Client: An arginine juts from a helix of HPr, the phosphocarrier protein of Bacillota, at the site my antibody Fv is meant to cover.

The target is: MVSKKFVIENEQGLHMRPAGVLAKAVTKFESDVTIVYEDKKINAKSLLNIIGACIKCGSEIELVCEGPDEEAALAHATELIESGLGE

My starting design is: VH: QVQLQESGAGLVKPSETLSLTCGVAGGSASIVLWSWIRQPPGKGLEWIGEIDDGGITSYNPSLKSRVTISVDTSKSQFSLKLSSVTAADTAVYYCARTDITDNLDNVFHYWGQGTLVTVSS VL: DIQMTQSPSILSASVGDRVTITCRASQSVYYNLAWYQQKPGKAPTLVIYDVSSLESGVPSRFSGTESGTEFTLTISSLQPDDFATYYCQQSYKYPFTFGQGTKLEIK

Consultant: That is Arg17, which meets both antibody chains. I prefix heavy-chain residues with H: and light-chain residues with L:, leave target residues bare, and number each chain sequentially. All structures and outcomes here are computed rather than measured, so real binding may differ.

Client: Does L:Tyr92Gly reduce binding to the target?

Consultant: Yes, it is predicted to. In CDR-L3, the tyrosine lies against Val21 and Leu80, and with glycine the complex has no reliable placement. Glycine probably leaves that hydrophobic patch uncovered and loosens the loop. The starting design stays.

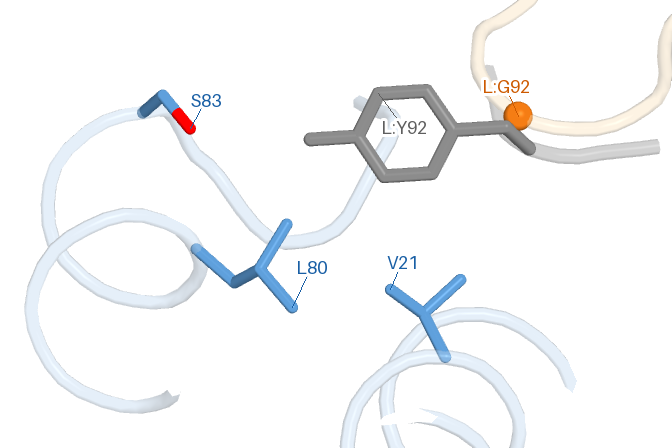
L:Tyr92Gly is shown with the old side chain gray, the new residue orange, and target Val21, Leu80 and Ser83 blue. Dashes in these pictures mark polar contacts in a single prediction; the text goes by what most predictions agree on, which may be fewer bonds.

Client: Choose one label for H:Thr98Gln/L:Tyr92Thr: beneficial, detrimental, or neutral.

Consultant: Neutral, by prediction. In CDR-H3, H:Thr98 only grazes Arg17, whereas the longer glutamine hydrogen-bonds to it. L:Thr92 gives up Val21 and Leu80 and just brushes Gly86, while L:Tyr31 gains contact with Lys24. Gains may be offsetting losses. Neither edit is kept.

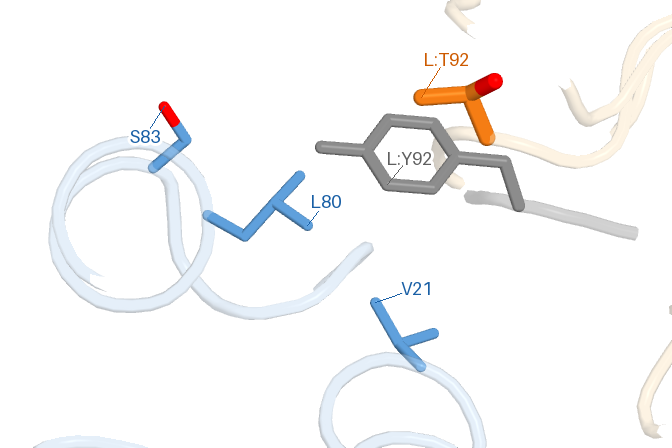
L:Tyr92Thr is shown with target Val21, Leu80 and Ser83.

Client: Is H:Asn106Phe something I'd regret ordering, binding-wise?

Consultant: No, predicted binding improves greatly. This CDR-H3 position trades a hydrogen bond to Arg17 for packing against Arg17 and Gly20. Glycine has no side chain, so it plausibly leaves room for a ring against the helix. Arg17 also changes partners, losing H:Leu33 and its salt bridge with H:Glu50 but gaining hydrogen bonds to the backbones of L:Ser91 and L:Tyr92. This becomes the best design so far.

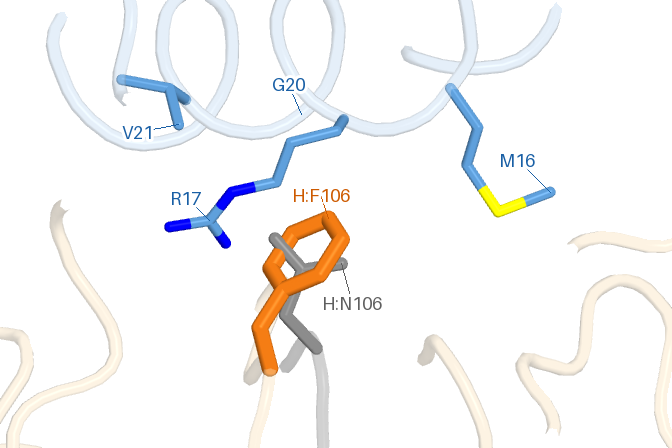
H:Asn106Phe is shown with target Met16, Arg17, Gly20 and Val21.

Client: If L:Tyr31Arg/L:Tyr92Phe were the only difference from the best design so far, would binding remain the same?

Consultant: No, it is expected to increase. In CDR-L1, L:Tyr31 rests on Lys28, while the arginine finds no lasting partner. L:Phe92 keeps the backbone hydrogen bond to Arg17 and adds contact with Leu80, a natural match for a nonpolar ring. H:Asp105 also gains a salt bridge to Lys24. I can't credit either edit alone, and both carry forward.

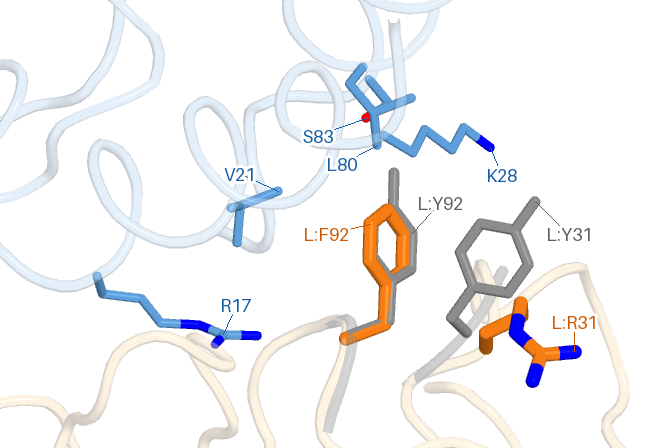
L:Tyr31Arg/L:Tyr92Phe is shown with target Arg17, Val21, Lys28, Leu80 and Ser83.

Client: Does L:Tyr30Phe/L:Asp50Phe confer improved recognition of the target?

Consultant: No, modelled recognition worsens. In CDR-L1, L:Phe30 still lies against His76, Glu79 and Leu80, but lacks the hydroxyl for hydrogen bonding to Glu79. In CDR-L2, L:Phe50 replaces a salt bridge to Lys24 with simple packing. Lys24 also loses a hydrogen bond with L:Asn32 and gains one with the H:Asn103 backbone. These charged target residues seem to prefer polar partners, and the pair is dropped.

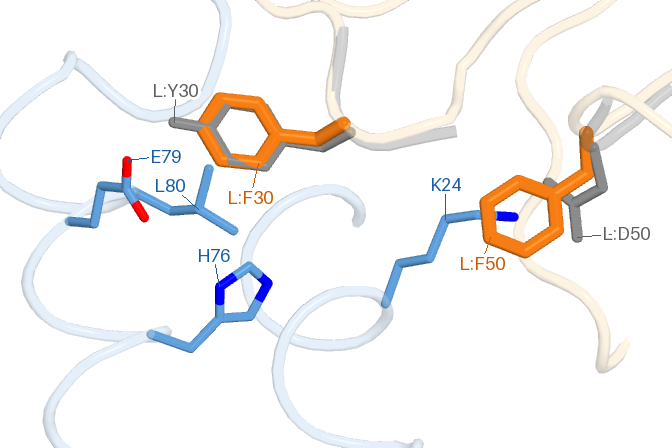
L:Tyr30Phe/L:Asp50Phe is shown with target Lys24, His76, Glu79 and Leu80.

Client: Is it true, as my colleague thinks, that the L:Tyr94Arg mutant binds more poorly than the best design so far?

Consultant: No, it is predicted to bind more strongly. This CDR-L3 position stops packing against Arg17 and Glu87 but keeps its backbone-to-backbone hydrogen bond with Gly86. Arg17 regains H:Leu33 and the H:Glu50 salt bridge, and H:Ile100 meets Met16 as H:Asp52 leaves it. Hydrogen bonds from L:Asn32 to Lys24 and L:Ser91 to Arg17 disappear. The benefit may be indirect, through this rearrangement. The edit is kept.

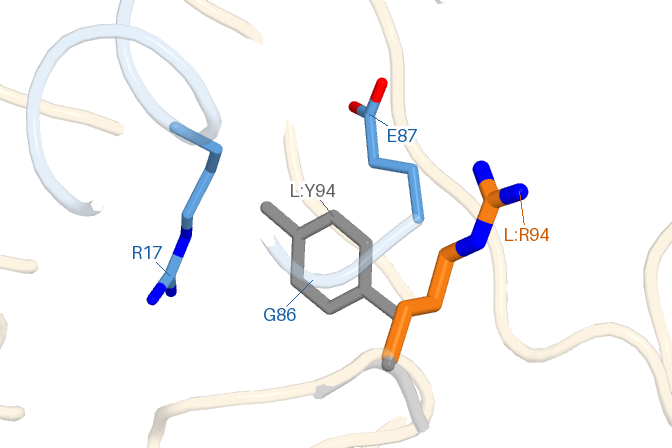
L:Tyr94Arg is shown with target Arg17, Gly86 and Glu87.

Client: Does H:Ile31Thr reduce binding to the target?

Consultant: No, predicted binding holds. Either residue at this CDR-H1 position touches Met16 and Leu48. Threonine branches like isoleucine and retains a methyl group, which apparently suffices. With nothing gained, isoleucine stays.

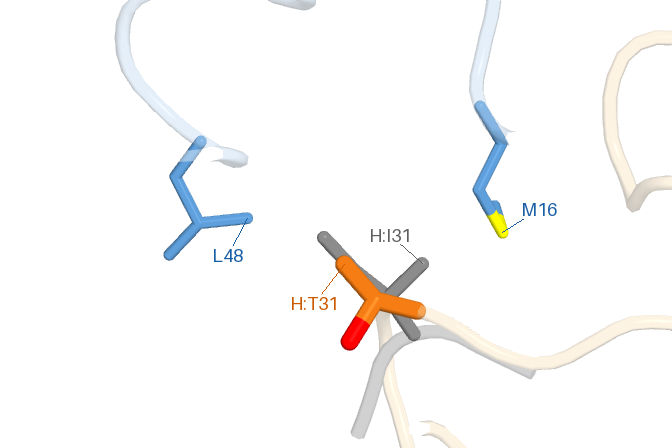
H:Ile31Thr is shown with target Met16 and Leu48.

Client: Which label fits L:Phe92Leu: beneficial, detrimental, or neutral?

Consultant: Detrimental, as computed. Phenylalanine spans Val21 and Leu80, while leucine reaches only Val21. Both are hydrophobic, so reach or shape is the likelier problem. Phenylalanine stays.

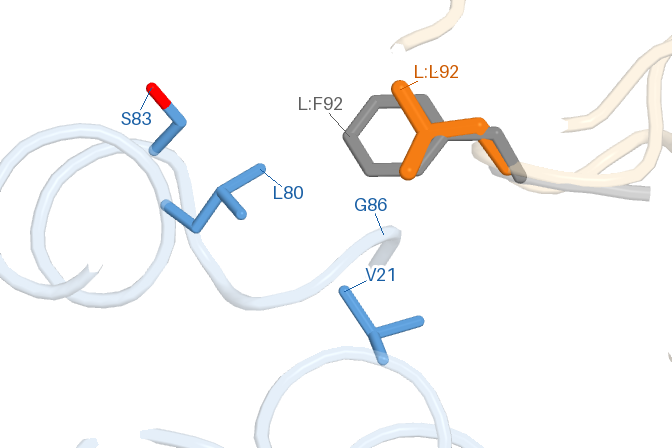
L:Phe92Leu is shown with target Val21, Leu80, Ser83 and Gly86.

Client: Would I regret ordering L:Phe96Leu?

Consultant: Probably; predicted binding gets worse. Both side chains contact Arg17 from CDR-L3. H:Leu33 loses Arg17, while H:Asp52 returns to Met16, L:Asn32 to Lys24 and L:Ser91 to Arg17. Those contacts don't clearly explain the decline, though an aromatic face may suit arginine's flat, charged end better than leucine does. The edit is set aside.

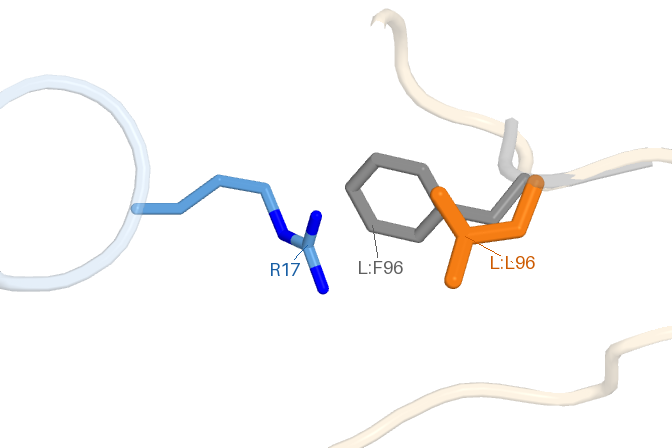
L:Phe96Leu is shown with target Arg17.

Client: With H:Ile56Asn/L:Lys93Gln as the only difference, would binding remain the same?

Consultant: No, it is expected to fall sharply. In the best design so far, H:Ile56 of CDR-H2 rests on Gln12 and His15, and L:Lys93 of CDR-L3 on Gly86. The mutant has no trustworthy docked arrangement. These contacts with target loops may help seat the antibody, but I can't tell which matters more. Neither edit is kept.

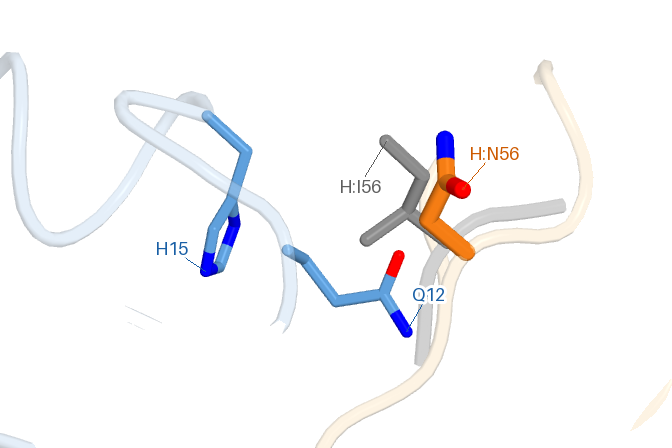
H:Ile56Asn is shown with target Gln12 and His15, the mutant laid onto the earlier design's pose.

Client: Does H:Val32Phe/L:Asn32Glu confer improved recognition?

Consultant: No, computed recognition worsens. In CDR-H1, either side chain merely skims Met16. In CDR-L1, L:Glu32 keeps the packing against Lys24 and adds a salt bridge, but H:Asp105 loses its own, so the new charge may only replace an existing partner. L:Tyr30 also loses packing against Glu79. New contacts, including H:Phe106 with Leu47 and the H:Leu104 backbone with Lys24, apparently don't compensate. Both edits are dropped.

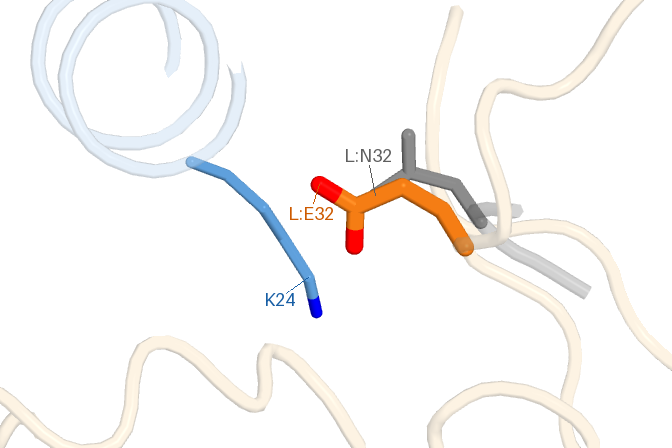
L:Asn32Glu is shown with target Lys24.

Client: My colleague thinks the L:Phe92Tyr mutant binds more poorly than the best design so far. What is your opinion?

Consultant: Predicted binding is comparable. Tyrosine covers Val21 and Leu80 as phenylalanine does, and also reaches Gly86. The shared ring seems to do the work, with the hydroxyl tolerated. Phenylalanine remains.

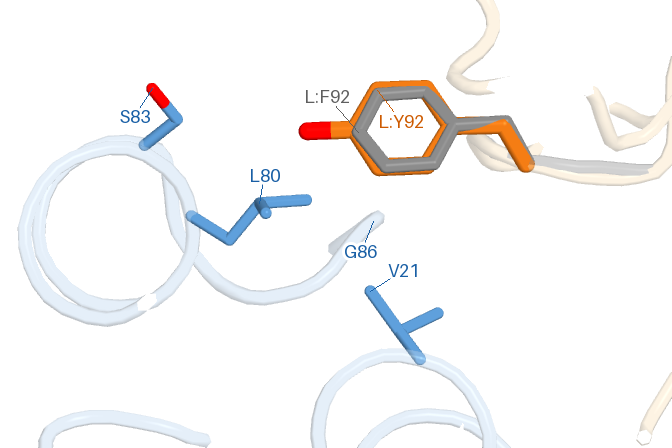
L:Phe92Tyr is shown with target Val21, Leu80, Ser83 and Gly86.

Client: Does H:Asn103Pro/L:Phe92Leu reduce binding?

Consultant: Yes, the predicted loss is large. L:Leu92 again holds Val21 without Leu80. In CDR-H3, H:Asn103 brushes Lys24, while proline makes no stable contact. Its neighbor H:Leu104 shifts from Ala23 to Gly20, and H:Leu33 loses Arg17. Since leucine alone costs less, proline probably adds harm by constraining the loop. Neither carries forward.

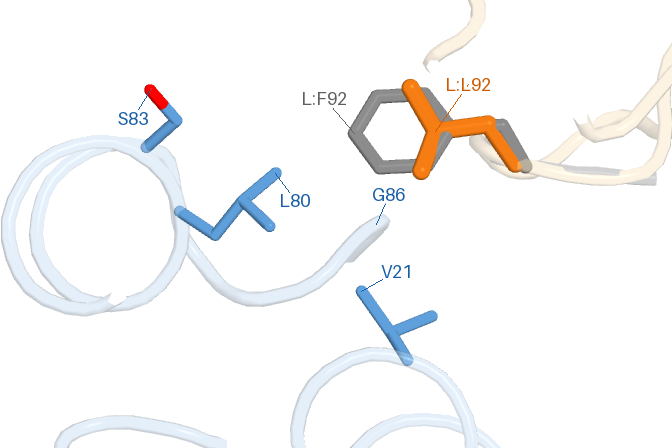
L:Phe92Leu is shown in this double mutant with target Val21, Leu80, Ser83 and Gly86.

Client: Choose a label for H:Glu50Ala/L:Tyr30Leu: beneficial, detrimental, or neutral.

Consultant: Strongly detrimental in the prediction, and the antibody sits differently. In CDR-H2, H:Glu50 forms a salt bridge with Arg17, whereas alanine meets Leu48. L:Tyr30 lies along His76, Glu79 and Leu80, hydrogen-bonding to Glu79, whereas leucine ends up grazing Gln12 and His15. Removing both polar anchors may let the binder reorient, though their shares can't be separated. Both edits are rejected.

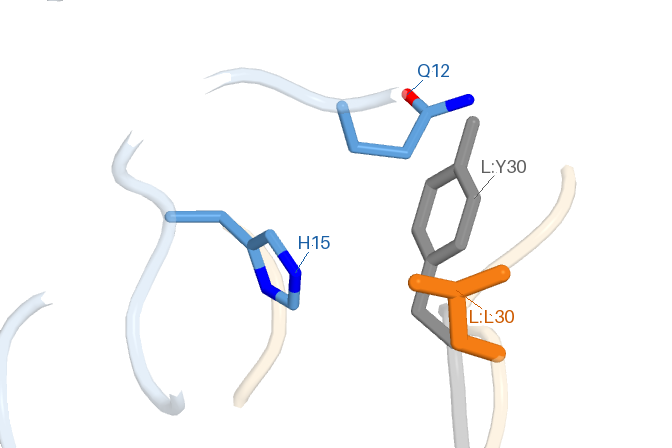
L:Tyr30Leu is shown with target Gln12 and His15, the old binder laid onto the new pose.

Client: Is H:Leu33Val/H:Phe108Asp something I'd regret ordering?

Consultant: Probably; binding is expected to weaken. In CDR-H1, H:Leu33 contacts Met16 and Arg17, while the shorter valine scarcely reaches Met16. Neither H:Phe108 in CDR-H3 nor its replacement has a steady target contact, although a charge there could disturb the antibody's own packing. Either edit could be responsible, and neither is kept.

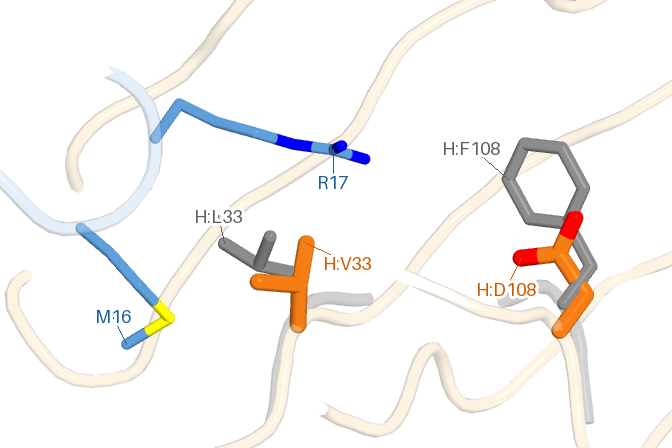
H:Leu33Val/H:Phe108Asp is shown with target Met16 and Arg17.

Client: Which design comes out best overall?

Consultant: The one carrying H:Asn106Phe/L:Tyr31Arg/L:Tyr92Phe/L:Tyr94Arg. It is predicted to bind far better than the start, with a confidently modelled interface.

Its sequence is: VH: QVQLQESGAGLVKPSETLSLTCGVAGGSASIVLWSWIRQPPGKGLEWIGEIDDGGITSYNPSLKSRVTISVDTSKSQFSLKLSSVTAADTAVYYCARTDITDNLDFVFHYWGQGTLVTVSS VL: DIQMTQSPSILSASVGDRVTITCRASQSVYRNLAWYQQKPGKAPTLVIYDVSSLESGVPSRFSGTESGTEFTLTISSLQPDDFATYYCQQSFKRPFTFGQGTKLEIK

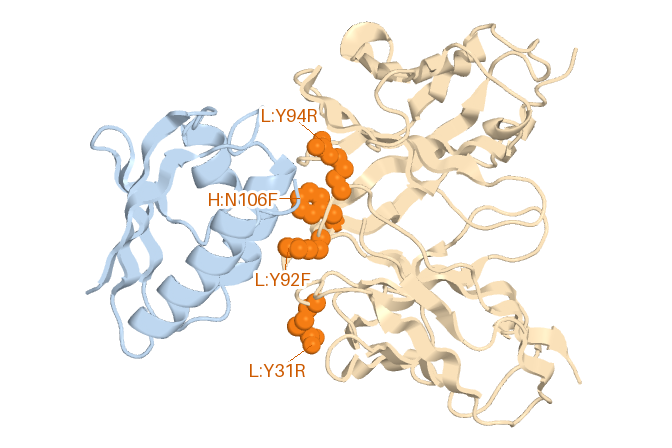
The whole final complex is shown with the target pale blue, the binder pale orange, and side chains that differ from the start as orange spheres.

Client: So what does this target want from a binder?

Consultant: The predictions favor aromatic rings around Arg17: above all H:Phe106, which also covers Met16 and Gly20, and then L:Phe96. H:Glu50 supplies an opposite charge, although one improved mutant does without that salt bridge. H:Leu33, H:Ile100 and H:Ile31 offer nonpolar surface to Met16, with threonine tolerated at H:31.

Across Val21 and Leu80, they favor phenylalanine or tyrosine at L:92. Threonine holds level alongside H:Thr98Gln, so a ring is not the only option. The best design also keeps L:Tyr30 hydrogen-bonded to Glu79, and acidic L:Asp50 and H:Asp105 beside Lys24. L:94 holds Gly86 through its backbone, and arginine is favored there over tyrosine.

They disfavor glycine or leucine at L:92, leucine at L:96, and probably proline at H:103. On the less certain evidence of paired edits, avoid stripping polar partners from Arg17, Lys24 and Glu79, adding another acid beside Lys24, shortening H:Leu33, or replacing H:Ile56 and L:Lys93 together.